The target is the beta-grasp domain of glutamine synthetase from Panulirus argus: CQAMYIWVDGTGENLRSKTRTLNFTPKSPSELPIWNFDGSSTGQAERSNSDVYLYPVAVYRDPFRLGNNKLVLCETYKYNK

The starting binder is a nanobody of 123 residues: DVQLVESGGGLVQPGGSLRLSCAASGFTFTTAITGWFRQAPGKEREFIGAIVDSEGGAFYAVSVKGRFTISRDNSKNTLYLQMNSLRPEDTAVYYCAALRIYRLRIYDPDLYWGQGTLVTVSS

Modelled complex:
């Protein structure tokens, strides 16, 4: 199962995504692992605390890949929420 | 009113290249996942690839990876498909598709579809 995590960037206007493979088919957001990405994507010189966490809030069938694949809509939180 | 209009289809020889365009109206691409599908005669519609943003890149079906490139020009609200090293089995009607997402909600769970543009790869 391919789970595409989708969130809105820091401007509030653009979608971003990151896909992971799961060994199971999730049916609700609570079954999905919290994930993260490096929020310092504008270059080096950011601190190691630049991780942004992806909290799943909704799960939909992936209309592009189909099958058991999912779209996962996420809220974003900085390192300590 | 949401509309997707494909263009650029035609006849091309095997090994050739072709670039398709999809002009969108009634929504902006920054709030949508957009992509391409194709349907060959007598076959099911097949996913080709899609793009979320310019920095996230595109993702592709295995059958076209390395030969097809999806790009998007948000200022022109236009999605592109560059097809290289074309083969006769790439002959199909090519469709542009969009999924609109607003404030972490999918407004309509079904894809919006264009009417298609025919690509024929034949010698």
């Amino acid at each position: 199962c391919q789970a595409m995590y989708i969130w809105v960037d820091g401007t509030g206007e653009n979608l971003r995504s990151k896909t992971r493979t799961l060994n199971f088919t999730p049916k609700s957001p609570s079954e999905l692992p919290i994930w993260n990405f490096d929020g310092s994507s504008t270059g080096q010189a950011e601190r190691s605390n630049s991780d942004v966490y992806l909290y799943p809030v909704a799960v939909y069938r992936d209309p592009f890949r189909l099958g058991n694949n999912k779209l996962v809509l996420c809220e974003t939180y900085k390192y300590n929420k | 009113d949401v509309q997707l209009v494909e263009s650029g289809g035609g006849l091309v020889q095997p090994g050739g290249s072709l670039r398709l365009s999809c002009a969108a109206s009634g929504f902006t691409f920054t709030t949508a996942i957009t992509g391409w599908f194709r349907q060959a005669p007598g076959k099911e519609r097949e996913f080709i690839g899609a793009i979320v943003d310019s920095e996230g890149g595109a993702f592709y079906a295995v059958s076209v990876k390395g030969r097809f490139t999806i790009s998007r020009d948000n200022s022109k609200n236009t999605l592109y498909l560059q097809m290289n090293s074309l083969r006769p089995e790439d002959t199909a009607v090519y469709y542009c598709a969009a999924l609109r997402i607003y404030r972490l909600r999918i407004y309509d769970p079904d894809l919006y579809w264009g009417q298609g543009t025919l690509v024929t790869v034949s010698s």

The site combines a largely hydrophobic strand surface, including Met4, Ile6 and Leu15, with loops spanning Gly12 to Asn14 and Asp62 to Leu66. At the start, the target's Phe64 is surrounded by the binder's Ile33, Phe37, Phe47, Ala50, Phe59, Leu99 and Leu111, while the binding loops CDR2 and CDR3 also reach across the strands.

All structures and outcomes here are computed, so judgments of binding describe predicted interfaces that no experiment has tested. Each mutant is made from and compared with the best design so far, called the incumbent.

## Mutant 1: positions 35 and 52

Changing glycine 35 to tryptophan in CDR1 and valine 52 to tyrosine in CDR2 is expected to hurt severely. In the incumbent, Gly35 grazes the target's Phe64, and Val52 rests against the target's Met4, Leu15, Arg16 and Ser17. The mutant cannot be placed reliably on the target. Both new rings may be too bulky for these spaces, but their effects cannot be separated, and neither is kept.

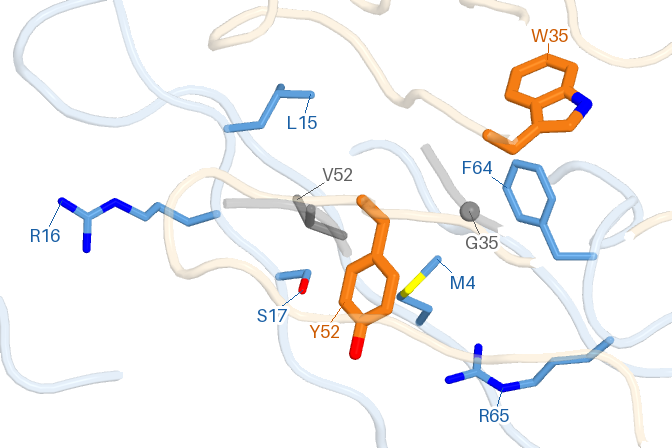
Valine 52 to tyrosine and glycine 35 to tryptophan, with old side chains in gray, new ones in orange, and target residues including Met4, Leu15 and Phe64 in blue. Each close-up shows one of several predicted models, with close polar atoms joined by dashes; the text goes by what most predictions agree on, which may be fewer bonds.

## Mutant 2: positions 34 and 107

Threonine 34 to serine in CDR1, paired with tyrosine 107 to asparagine in CDR3, is expected to make little difference. Position 34 only brushes the target's Phe64 with or without its methyl group, and neither residue at 107 holds a lasting contact. The binder's Ile33 gains contact with the target's Leu71, but the incumbent stays.

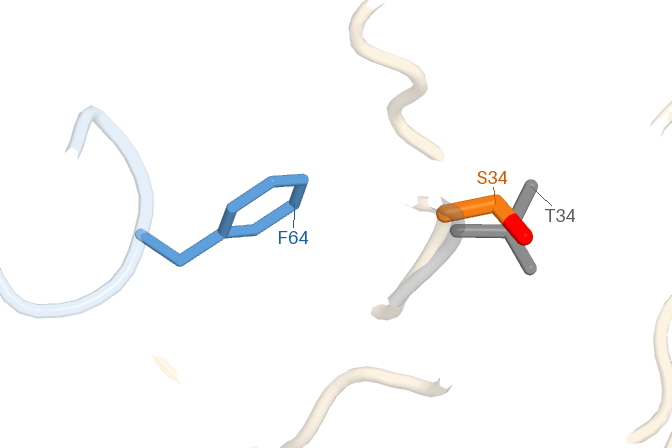
Threonine 34 to serine beside the target's Phe64.

## Mutant 3: positions 35 and 59

This mutant changes glycine 35 to lysine and, in CDR2, phenylalanine 59 to glutamine, and it is expected to hurt greatly. The incumbent's Phe59 lies against the target's Met4, Phe64 and Arg65, whereas the mutant has no dependable binding geometry and is discarded. Losing that ring could be responsible, as could forcing a long, charged side chain into the hydrophobic surroundings of Phe64.

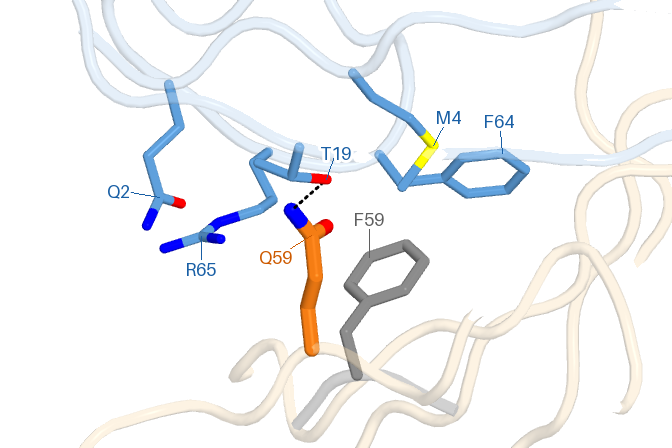
Phenylalanine 59 to glutamine near the target's Met4, Phe64 and Arg65.

## Mutant 4: position 30

On its own, threonine 30 to phenylalanine in CDR1 is expected neither to help nor to hurt. The threonine skims the target's Glu13, Asn14 and Leu15, while the ring settles against Glu13. A charged loop residue probably offers an aromatic group little reward, and Thr30 remains.

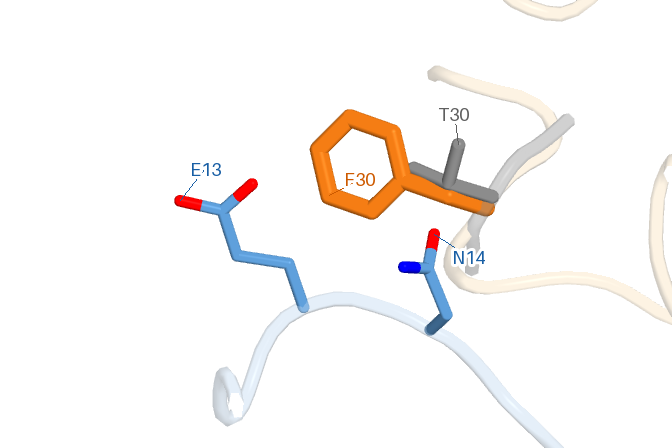
Threonine 30 to phenylalanine with the target's Glu13 and Asn14.

## Mutant 5: position 107

Predicted binding is essentially unchanged by tyrosine 107 to arginine. Neither side chain engages the target steadily, which may explain why the added charge matters so little here. The binder's framework residue Phe47 picks up contact with the target's Arg65, but the starting design remains the incumbent.

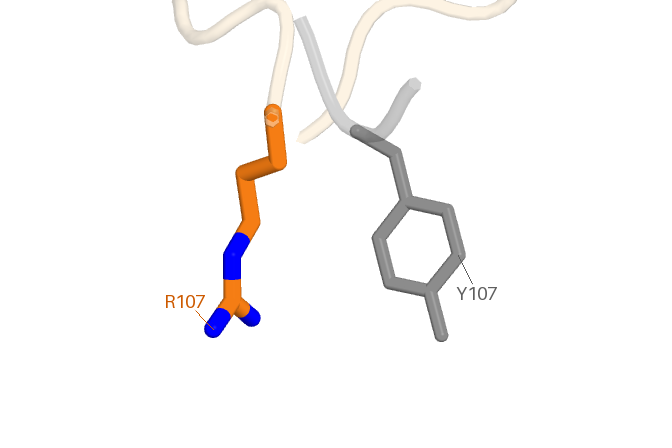
Tyrosine 107 to arginine, with no target residue close enough to draw.

## Mutant 6: position 31

Threonine 31 to lysine in CDR1 is expected to be neutral. Thr31 lightly touches the target's Glu13 and Leu15, whereas the lysine donates a hydrogen bond to the target's backbone at Gly12. The binder's Thr30 also bonds to that backbone at Glu13. Such bonds may do little more than replace bonds to water, and the lysine is not retained.

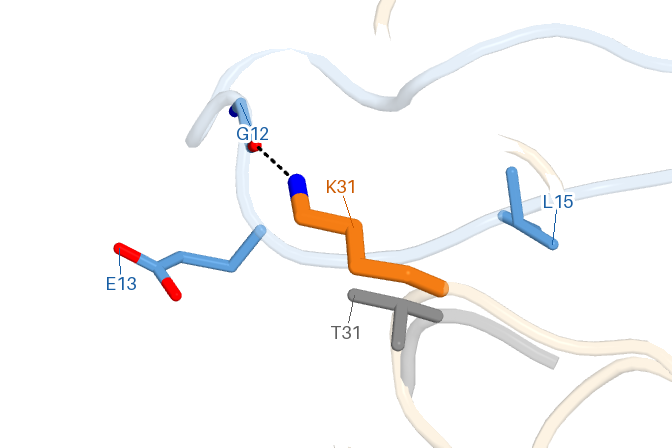
Threonine 31 to lysine beside the target's Gly12, Glu13 and Leu15.

## Mutant 7: positions 35, 52 and 55

Together, glycine 35 to leucine, valine 52 to leucine and glutamate 55 to glutamine are expected to hurt badly. The incumbent's Glu55, in CDR2, has only marginal contact with the target's Arg16, and the rejected mutant gives no trustworthy contacts for comparison. Every mutant enlarging Gly35 has fared very poorly, suggesting that there is little room beside the target's Phe64, although each also carries other replacements.

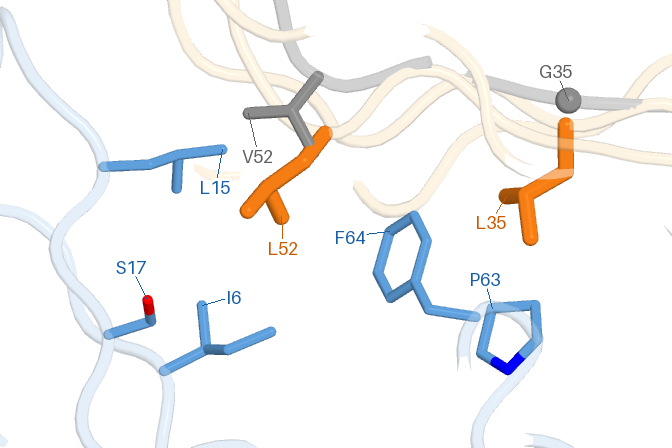
Valine 52 to leucine and glycine 35 to leucine near the target's Leu15, Ser17 and Phe64, with the old binder laid onto the new pose.

## Mutant 8: positions 32, 106 and 111

Alanine 32 to tryptophan in CDR1 joins isoleucine 106 to valine and leucine 111 to isoleucine in CDR3, a combination expected to hurt. In the incumbent, Ala32 grazes the target's Leu15, Ile106 meets its Tyr60, and Leu111 covers its Pro63 and Phe64. The mutant's placement is too uncertain to show whether added bulk or disturbed CDR3 packing is at fault. All three replacements are dropped.

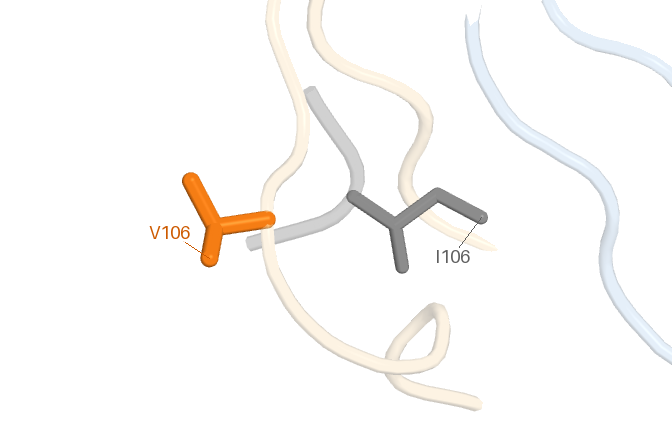
Isoleucine 106 to valine, with the old binder laid onto the new pose and no target residue near enough to draw.

## Mutant 9: positions 32 and 104

No appreciable change is expected from alanine 32 to tyrosine with leucine 104 to tyrosine. Tyr32 still only grazes the target's Leu15, so a large ring can fit here. In CDR3, Tyr104 keeps the leucine's contacts with the target's Cys74 and Glu75 and exchanges Val8 for Val57, while the binder's Ile101 loses the target's Ile6. Packing appears merely redistributed, and the incumbent stands.

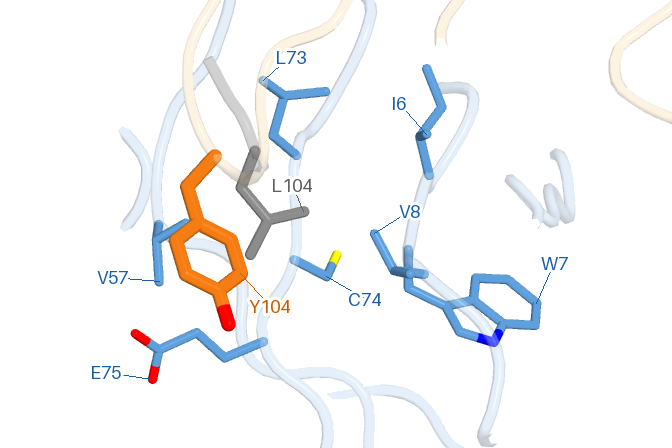
Leucine 104 to tyrosine among target residues including Val8, Val57, Cys74 and Glu75.

## Mutant 10: positions 33, 101 and 107

Isoleucine 33 to tyrosine, isoleucine 101 to valine and tyrosine 107 to arginine are jointly expected to help slightly, and this mutant becomes the incumbent. In CDR1, Ile33 contacts only the target's Phe64. Tyr33 keeps that contact, reaches the target's Met4, Asp62 and Leu71, and hydrogen bonds to Asp62. A ring tipped with a hydroxyl suits a hydrophobic patch bordered by a carboxylate.

In CDR3, the shorter Val101 retains the target's Leu15 but loses Ile6, and Arg107 has no stable partner. The binder's Ala97 takes over from Leu99 against the target's Phe64, while CDR2 gives up some packing. Tyr33 is a plausible source of the gain, though no mutant isolates it.

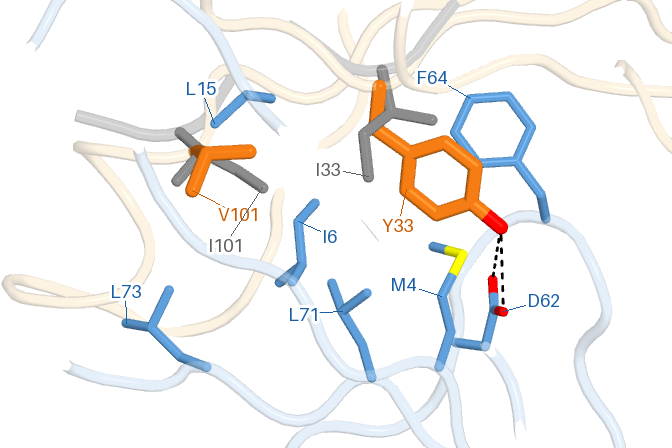
Isoleucine 33 to tyrosine and isoleucine 101 to valine with target residues including Met4, Leu15, Asp62, Phe64 and Leu71.

## Mutant 11: position 52

Valine 52 to histidine is expected to leave binding much as it is. The histidine stays against the target's Met4 but trades packing on Leu15 and Ser17 for a hydrogen bond to Ser17, which the binder's Asp53 now also engages. Polar gains seem to offset lost hydrophobic contact, and Val52 is kept.

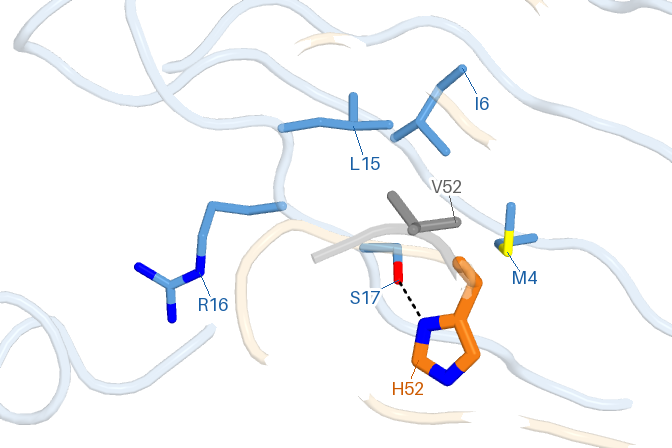
Valine 52 to histidine near the target's Met4, Leu15 and Ser17.

## Mutant 12: positions 59 and 107

Phenylalanine 59 to tyrosine, with the reversal of arginine 107 to tyrosine, is expected to hurt, though with some doubt. Either ring at 59 lies against the target's Arg65, and neither residue at 107 makes a persistent contact. Contacts are even gained elsewhere, so they do not explain the result. The incumbent is unchanged.

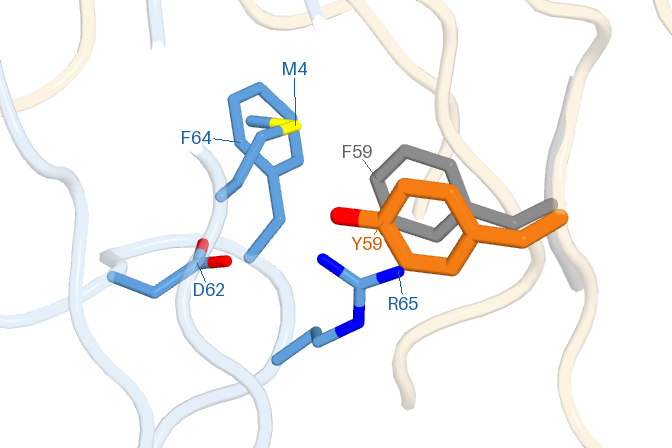
Phenylalanine 59 to tyrosine with the target's Met4, Asp62, Phe64 and Arg65.

## Mutant 13: positions 104 and 105

Changing leucine 104 to arginine and arginine 105 to isoleucine in CDR3 is expected to have little net effect. In the current incumbent, Leu104 leans on the target's Tyr60 and makes a backbone hydrogen bond to it. Arg104 instead forms a salt bridge with the target's Glu75, while Ile105 loses most of the arginine's contact with the target's Leu73. These changes may cancel, and neither replacement is carried forward.

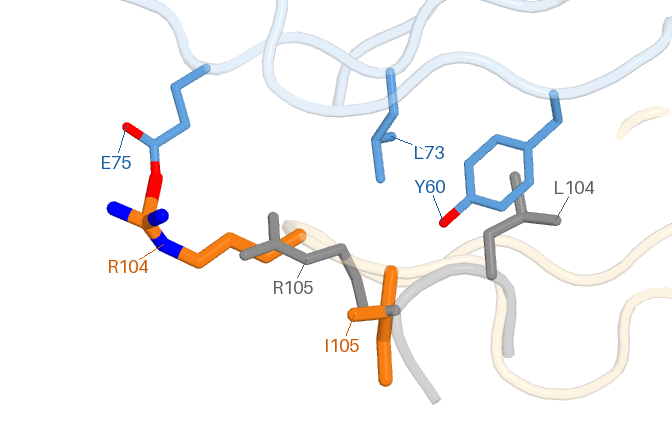
Leucine 104 to arginine and arginine 105 to isoleucine by the target's Tyr60, Leu73 and Glu75, with the old binder laid onto the new pose.

## Mutant 14: positions 56 and 104

Glycine 56 to threonine in CDR2, combined with leucine 104 to glutamate, is expected to help, and both enter the incumbent. Thr56 just reaches the target's Ser17, where glycine has no steady contact, and Glu104 gives up the target's Tyr60 without finding another partner. These local contacts do not account for the gain.

Elsewhere, the binder's Thr31 meets the target's Glu13, Tyr33 reaches its Ile6, and Asp53 hydrogen bonds to its Ser17, while CDR3 loses some packing on its Pro63 and Phe64. The binder may be seated differently, an effect that cannot be assigned to either replacement alone.

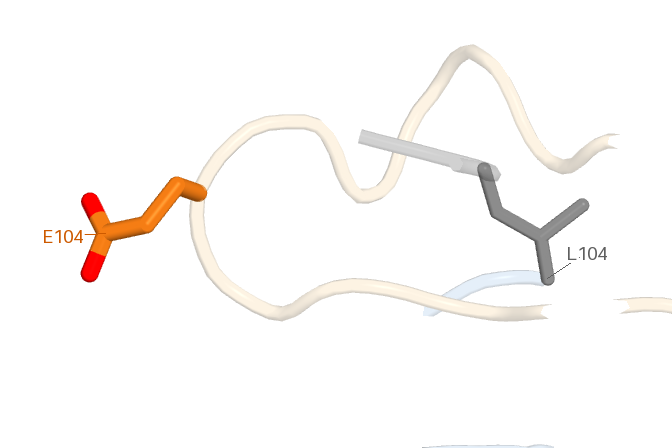
Leucine 104 to glutamate, with the old binder laid onto the new pose and no target residue within drawing range.

## Mutant 15: position 31

The single replacement threonine 31 to leucine is expected to help slightly and is kept. Where threonine rests only on the target's Glu13, leucine also reaches Val8, Asn14 and Leu15. The binder's Leu99 and Leu111 regain the target's Pro63, although Val101 loses its contact with the target's Leu73. Leucine probably benefits from covering hydrophobic strand residues, whereas lysine here, in an earlier incumbent, bonds to the loop backbone without predicted benefit.

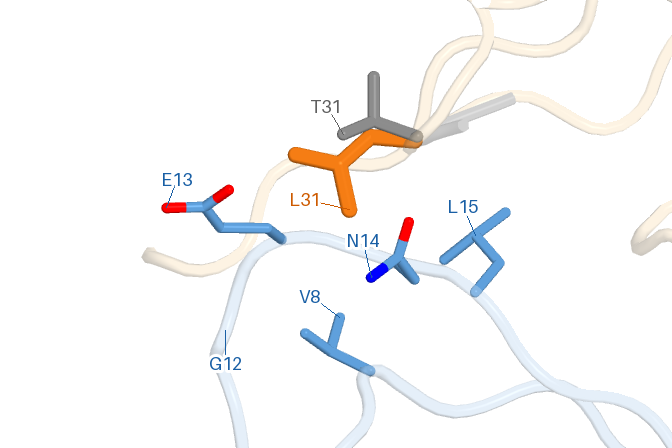
Threonine 31 to leucine among the target's Val8, Glu13, Asn14 and Leu15.

## The resulting design

The best design overall has this sequence: DVQLVESGGGLVQPGGSLRLSCAASGFTFTLAYTGWFRQAPGKEREFIGAIVDSETGAFYAVSVKGRFTISRDNSKNTLYLQMNSLRPEDTAVYYCAALRVYRERIRDPDLYWGQGTLVTVSS

It differs from the start by Leu31, Tyr33, Thr56, Val101, Glu104 and Arg107. Together these replacements are expected to help greatly, although confidence in the predicted interface is moderate.

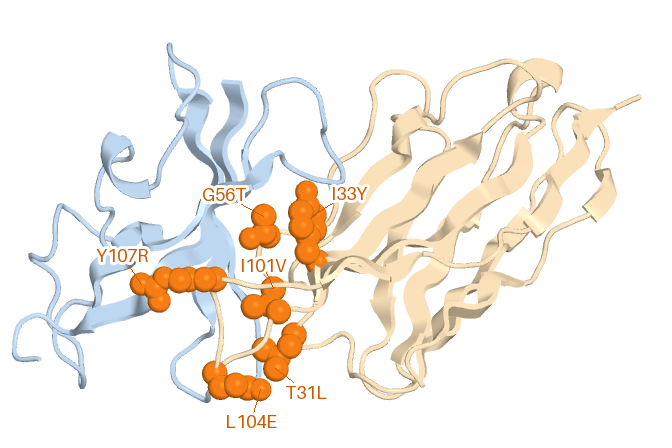
The whole final complex, with the target pale blue, the binder pale orange, and side chains that differ from the start as orange spheres.

## What the target wants

The predictions favor a hydrophobic enclosure for the target's Phe64, built from the binder's Tyr33, Phe37, Phe47, Ala50 and Ala97, with Tyr33 also hydrogen bonding to the target's Asp62. They favor aliphatic side chains at binder positions 31, 52 and 101 around the target's Leu15, although histidine is tolerated at 52, and leucines at 99 and 111 against its Pro63.

Polar contacts border this core. The binder's Thr30 and Arg103 bond to the target's backbone, and Asp53 pairs with its Arg16 and Ser17. In the final model the binder's Arg107 forms a salt bridge with the target's Glu75, though that replacement alone is neutral in the starting design. Binder position 104 accepts varied chemistry.

The predictions argue for keeping the binder's Gly35 and Phe59, and for caution at Ile106 and Leu111, with the reservation that all were changed only alongside other residues. They also discourage relying on an added hydrogen bond or salt bridge alone, since such contacts repeatedly appear without any expected gain in binding.